Biochemist: The target is the polymer-forming cytoskeletal protein from a Bdellovibrionales bacterium.

Target sequence: MVREVSFPTLIAEATRLAGDVTFSSTAHVFGVVEGDVLQHALEPLQVGKSGWIHGNIRSQGTVVIEGRVDGDVVSTTRIQLLPTATVRGRLQAPSIQIRAGAIFEGEMQMSAGLARPVLKAAA

Starting binder sequence: PRLRRLAFAVYYDERPRPDGTVTPYFRNRRPAADIEVTRVGPDGVRIVAVDPDDPDRVFLYDDGGERLLTRAEFDALQ

A model of the two together, with the target as the first chain:
């Protein structure tokens, strides 16, 4: 290797994949994936503005969503929904950001025994 | 009702699971503020949102309840 580290994987806008895909480094998805996406890397996975994943995402890194996901998104690190994102499904991560404008409908799963409102009693 | 209008049009619902845990469910599909949700220890959750019109107004929800803080007060808790 003579120059910079490996380039990120790019799934271009005109690309449609049917089936499951696995990434082992930074990946950007601007095309369509009809299947599950698995990332074995701490580097980010980005679903770009034109990207559409119809299936579940599992990642060890931050999953940054600008486009569309119809399915569950699971990260052991962090999920970010940027303002253009549309996500329908369950989000599961220790840290989740939903930016203003994002469309999200679904459940979040953080941990067992999530805080209950009664702890704020008696204002 | 289970849905609560917190601050800055931040909404969530709480749904119990069979194992007794409560999962947030967002029914506001276009929140007006950025929302951060983080796991706190084995049992807790923290929700943080900053007023989009006033960055010195910070909403915090955790096991201590709901609080509106200045930015300085919020930073002092970290």
């Amino acid at each position: 290797m003579v120059r910079e580290v490996s380039f990120p994987t790019l799934i271009a806008e005109a690309t449609r994949l049917a089936g499951d895909v696995t990434f082992s480094s930074t990946a950007h998805v601007f095309g369509v994936v009809e299947g599950d996406v698995l990332q074995h890397a701490l580097e980010p996975l980005q679903v770009g503005k034109s990207g559409w994943i119809h299936g579940n995402i599992r990642s060890q890194g931050t999953v940054v969503i600008e486009g569309r996901v119809d399915g569950d998104v699971v990260s052991t690190t962090r999920i970010q929904l940027l303002p253009t994102a549309t996500v329908r499904g369950r989000l599961q991560a220790p840290s989740i950001q939903i930016r203003a404008g994002a469309i999200f409908e679904g459940e979040m799963q953080m941990s067992a025994g999530l805080a209950r409102p009664v702890l704020k009693a008696a204002a | 009702p289970r849905l609560r209008r917190l601050a800055f049009a931040v909404y969530y619902d709480e749904r119990p699971r069979p194992d007794g845990t409560v999962t947030p469910y967002f029914r506001n599909r276009r929140p007006a503020a950025d929302i951060e949700v983080t796991r706190v220890g084995p049992d807790g959750v923290r929700i943080v949102a900053v007023d989009p019109d006033d960055p010195d107004r910070v909403f915090l929800y955790d096991d201590g309840g709901e609080r509106l803080l200045t930015r300085a007060e919020f930073d002092a808790l970290q």

Structural biologist: Every structure and binding effect discussed here is computed, not measured.

Biochemist: The first round makes V37A, R39Y and P52A in the binder. V37 lies against target M108 and M110, R39 against P94, M110 and S111, and loop residue P52 has no steady contact. A help, a hindrance, or neither?

Structural biologist: A predicted help, so all three stay. The pose shifts. A37 loses target M108, A52 grazes A100, and Y39 keeps the arginine's partners. A ring may suit that largely nonpolar patch, but no mutation is isolated.

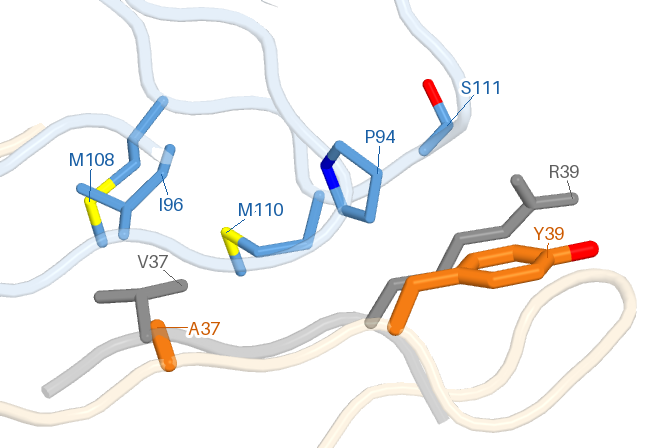
Binder R39Y and V37A by target P94, I96, M108 and M110, with old side chains gray, new ones orange and target residues blue. Only one of the repeated predictions is pictured each time, with dashes for its possible hydrogen bonds; the description keeps to bonds found in a majority of the models.

Biochemist: Next come P24L and Y39F. P24 makes a backbone hydrogen bond to target M108, and Y39 covers P94, M110 and S111. What's the verdict?

Structural biologist: Favourable: predicted binding improves, and both are kept. L24 adds packing against target M108 and M110, while F39 also reaches A112. Greater hydrophobic contact plausibly explains it.

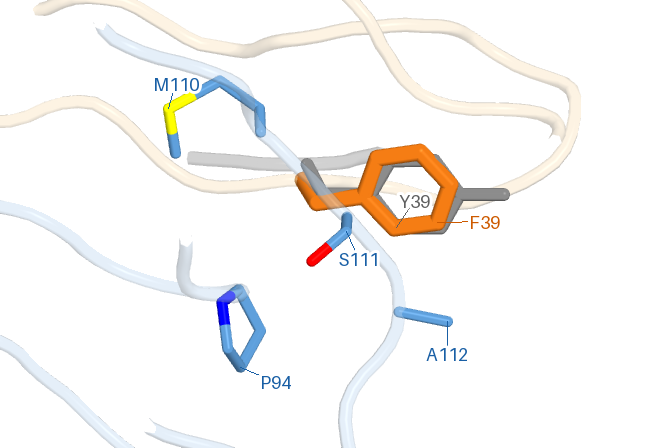
Binder Y39F with target P94, M110, S111 and A112.

Biochemist: Rate L24F, A32L and E36D for affinity. L24 rests on those methionines and A32 brushes target A100. E36 forms a salt bridge with target R78, hydrogen-bonds to S95 and lies against Q97.

Structural biologist: Strongly negative, by prediction. F24 and L32 keep similar contacts, but D36 retains only the salt bridge. Aspartate may be too short to serve the whole polar patch.

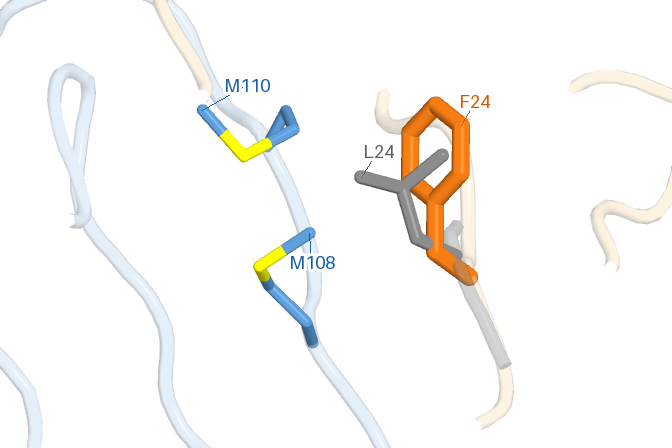
Binder L24F with target M108 and M110.

Biochemist: Evaluate R5A, Y25R and F39V. R5 has no steady contact, Y25 leans on target E107, and F39 spans P94 and M110 through A112.

Structural biologist: Predicted affinity decreases. A5 stays uninvolved, R25 only skims target E107, and V39 loses A112. Valine may be too small for that patch.

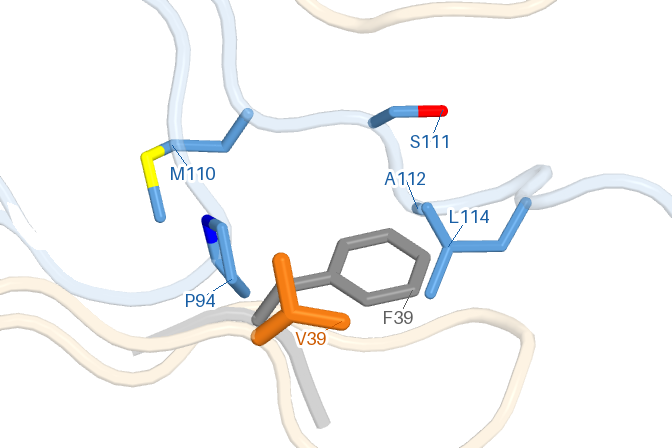
Binder F39V with target P94, M110, S111 and A112.

Biochemist: Would E36I with F39P help or hinder? E36 engages target R78, S95 and Q97, and F39 also pairs its backbone with P94.

Structural biologist: A large predicted hindrance, with no reliable bound arrangement. Isoleucine cannot form a salt bridge, and proline lacks the backbone NH used in strand pairing, so either could be responsible.

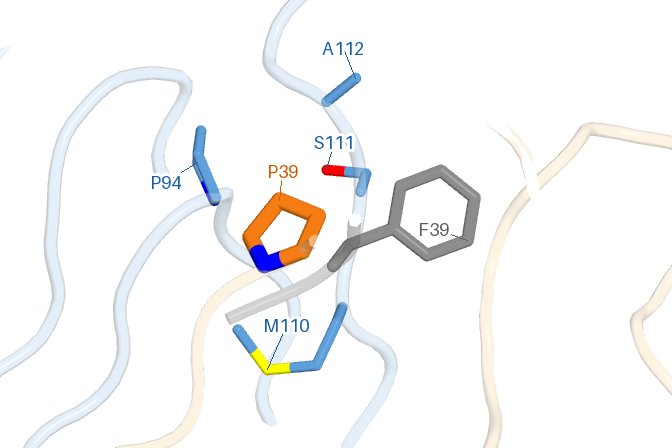
Binder F39P with target P94, M110, S111 and A112.

Biochemist: What's the verdict on Y25R, F39M and V40I? Y25 touches target E107, F39 fills the patch by P94, and V40 has no steady partner.

Structural biologist: Unfavourable, with weaker predicted binding. R25 gains a salt bridge to target E107, M39 keeps the ring's partners, and I40 adds nothing. Binder L24 loses target M110, and E36 its bond to S95. Perhaps flexible methionine supports the interface less well than a ring.

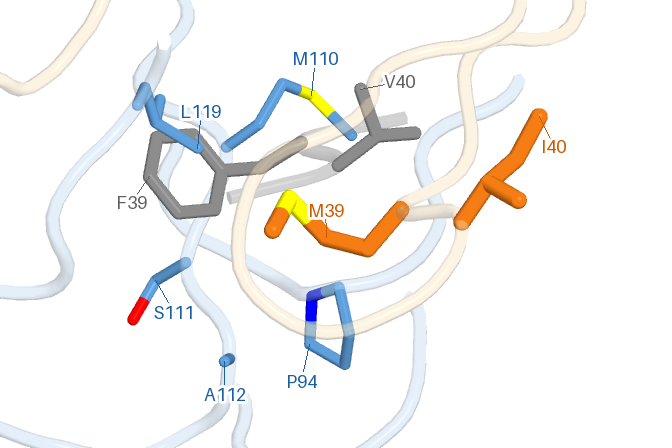
Binder F39M and V40I with target P94, M110, S111 and A112.

Biochemist: Rate E36Q with A37E. E36 pairs with target R78, while A37 bonds to the I96 backbone and touches M110.

Structural biologist: Strongly negative, most likely, as no dependable complex is predicted. The round removes a charge facing arginine and puts one beside methionine, both plausible penalties.

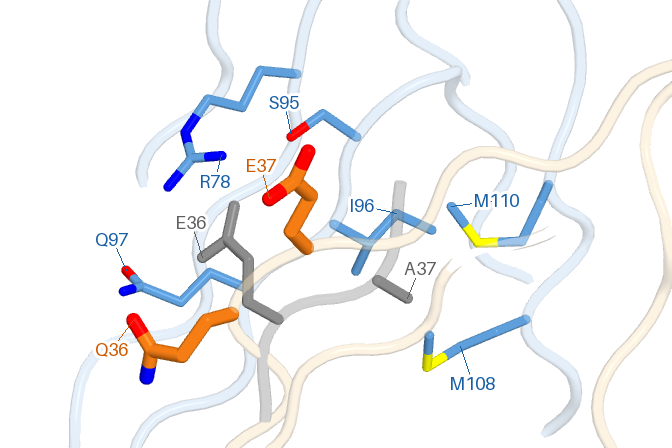
Binder E36Q and A37E, overlaid on the earlier pose, with target R78, S95, I96, Q97 and M110.

Biochemist: Evaluate V22E, T23V and E36D. V22 pairs with the target's M110 backbone, T23 touches E107, and E36 reaches R78, S95 and Q97.

Structural biologist: Computed affinity decreases. E22 keeps the backbone bond and V23 adds target Q109, but D36 again holds only R78. That repeated loss points toward the shorter acid without proving it responsible.

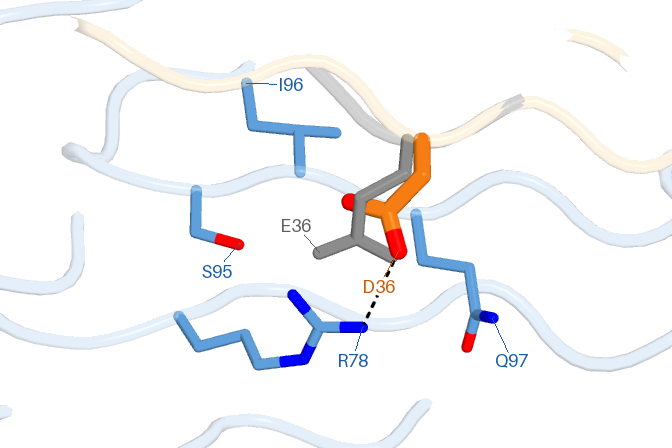
Binder E36D with target R78, S95, I96 and Q97.

Biochemist: And T21S alone, where the threonine rests against target S111: help, hindrance, or neither?

Structural biologist: A predicted help, and it joins the best design so far. S21 keeps target S111 and now touches and hydrogen-bonds to Q109. Shedding the methyl group probably lets the hydroxyl find that partner.

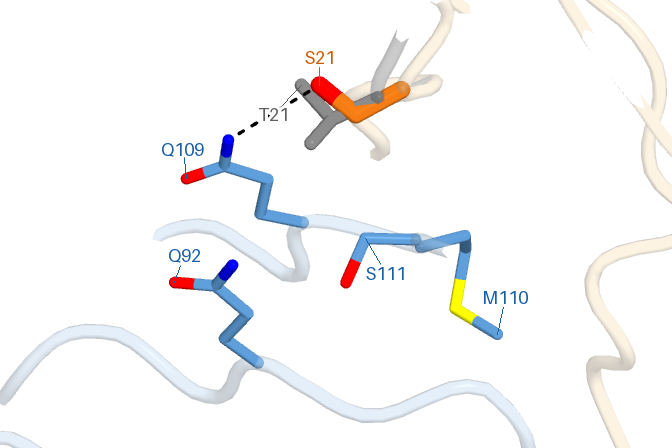
Binder T21S with target Q109, M110 and S111.

Biochemist: What's the verdict on D19Q, D34W and E36N? Loop residue D19 grazes target Q109. D34 forms a salt bridge with R99 and bonds to the A100 backbone, while E36 engages R78 and Q97.

Structural biologist: Very unfavourable: the prediction finds no convincing pose. Removing both acids that face target arginines is a likely cause, though tryptophan's bulk could contribute.

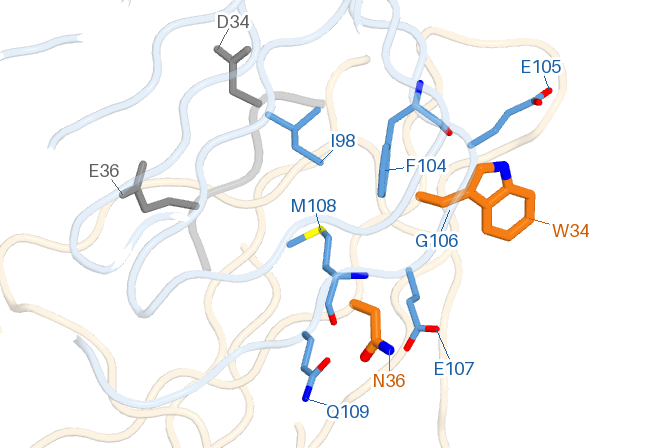
Binder E36N and D34W, overlaid on the earlier pose, with target I98 and F104 through Q109.

Biochemist: Rate R30L, D34E and I35D. R30, in a loop, contacts target G101 and I103. D34 holds R99 and A100, and I35 pairs its backbone with I98.

Structural biologist: Strongly negative, most likely, with no trustworthy pose predicted. Aspartate beside the target's hydrophobic I98 looks costly, but the other mutations could also disrupt hydrogen bonds.

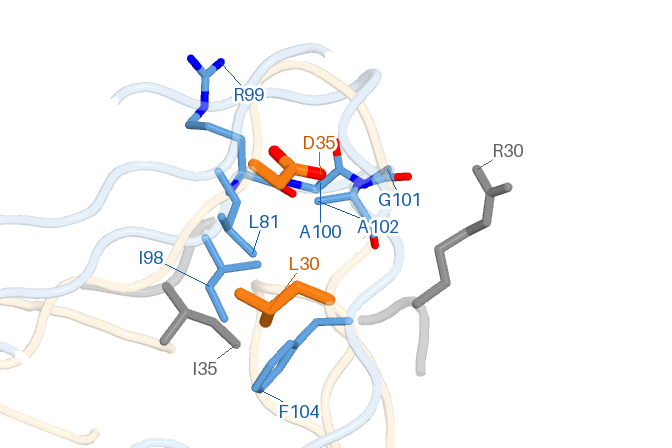
Binder R30L and I35D, overlaid on the earlier pose, with target I98, R99, A100 and G101.

Biochemist: Evaluate R29M, P31W and A33V. R29 bonds to the target's F104 backbone and forms a salt bridge with E105. Nearby P31 skims I98 and A100 through A102, and A33 pairs with the A100 backbone.

Structural biologist: Predicted affinity falls sharply. W31 gains a backbone bond to target A102, but M29 and V33 keep only glancing contacts. Extra bulk may displace this loop, and the charge pairing is gone too.

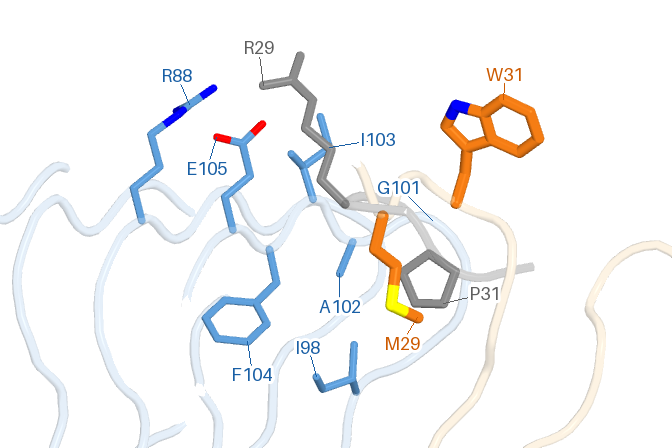
Binder R29M and P31W with target I98 and G101 through E105.

Biochemist: Do Y25R, V40I and G44R help or hinder? Y25 lies against target E107, while V40 and G44 have no steady contacts.

Structural biologist: They help, by prediction, and all are kept. Binder R25 and R15 both form salt bridges with target E107, so charge complementarity may contribute. I40 and R44 make no steady contact. Y25R also appeared in losing rounds, but those replaced F39, which may have masked a benefit.

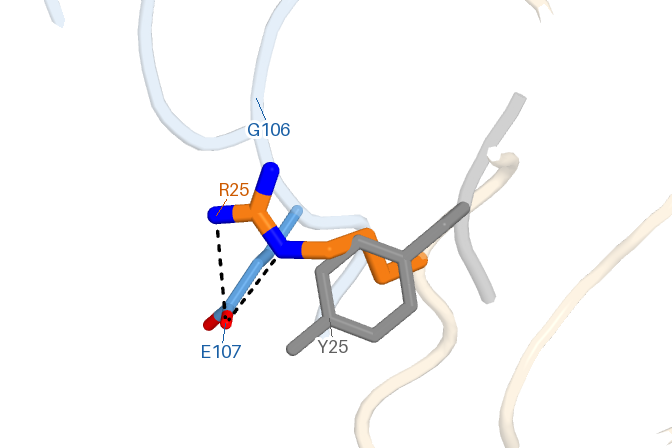
Binder Y25R with target G106 and E107.

Biochemist: What's the verdict on R17Y with I35N? R17 touches target Q109, and I35 pairs with the I98 backbone.

Structural biologist: Very unfavourable, with no credible predicted complex. Like aspartate, asparagine is polar and forms strands poorly, which may explain both results at binder position 35. R17Y could share the blame.

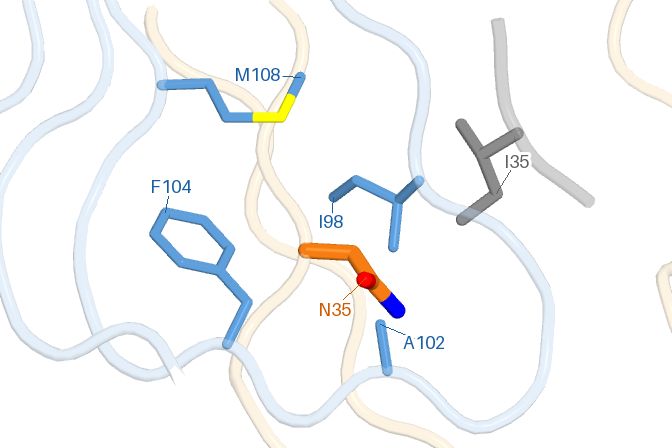
Binder I35N, overlaid on the earlier pose, with target I98, A102, F104 and M108.

Biochemist: Rate R25K with F26A. R25 has its salt bridge to target E107, and F26 rests on M108.

Structural biologist: Strongly negative, as modelled. K25 still touches target E107, but both salt bridges to it vanish. A26 contacts F104 and the G106 backbone instead of M108. Losing the ring's hydrophobic bulk probably adds to the cost.

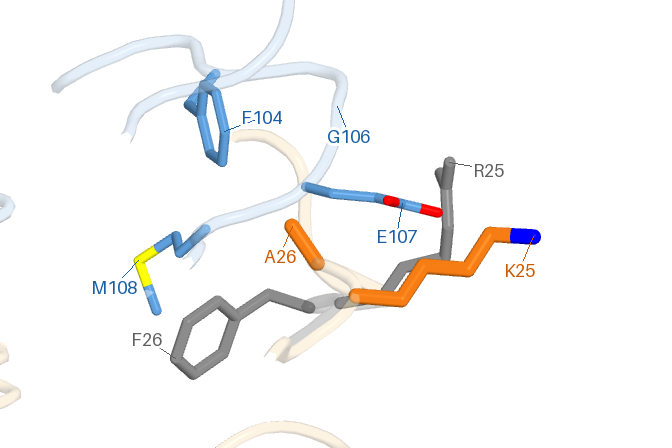
Binder R25K and F26A with target F104, G106, E107 and M108.

Biochemist: Evaluate A33L with E36Q. A33 pairs with the target's A100 backbone, and E36 binds R78, S95 and Q97.

Structural biologist: Predicted affinity decreases. L33 loses its backbone bond, as valine did, suggesting limited room. Q36 hydrogen-bonds to target R78 and S95 but gives up the salt bridge and Q97.

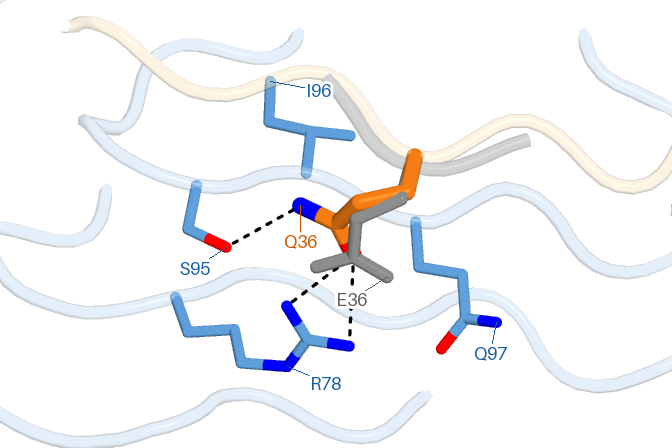
Binder E36Q with target R78, S95, I96 and Q97.

Biochemist: Which design is best overall?

Structural biologist: The one carrying T21S, P24L, Y25R, V37A, R39F, V40I, G44R and P52A. It is predicted to bind far better than the start, with a confidently modelled interface.

Final binder sequence: PRLRRLAFAVYYDERPRPDGSVTLRFRNRRPAADIEATFIGPDRVRIVAVDADDPDRVFLYDDGGERLLTRAEFDALQ

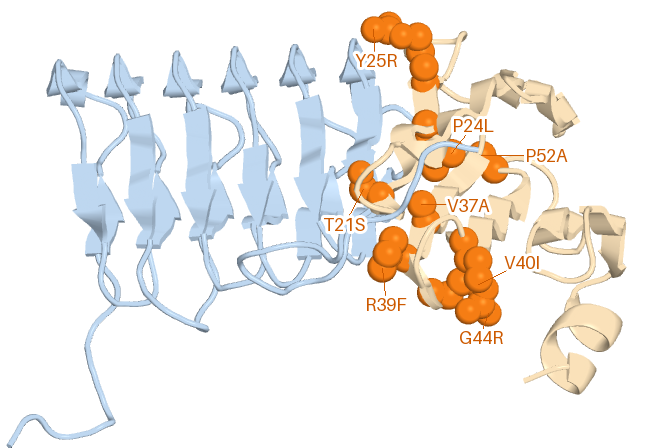
The final complex, with the target pale blue, the binder pale orange and side chains that differ from the start as orange spheres.

Biochemist: So what does this target want from a binder?

Structural biologist: The predictions favor backbone pairing along two target segments: binder 33, 35, 37 and 39 with target P94 through A100, and binder 22 and 24 with M110 and M108. Binder L24, F26, A37 and F39 supply nonpolar contact around those methionines, and I35 keeps its position hydrophobic.

Around them, the predictions favor binder D34 and E36 facing target R99 and R78, arginines at 15 and 25 facing E107, and serine at 21 for Q109. Binder R29 and R30 hold the stretch from target G101 to F104.

They disfavor shortening or neutralizing binder E36, polar residues at 35, charge at 37, bulk at 33, and trading away the rings at 26 and 39. Those warnings all come from combined mutations, so each is an inference. Only T21S shows its predicted benefit alone.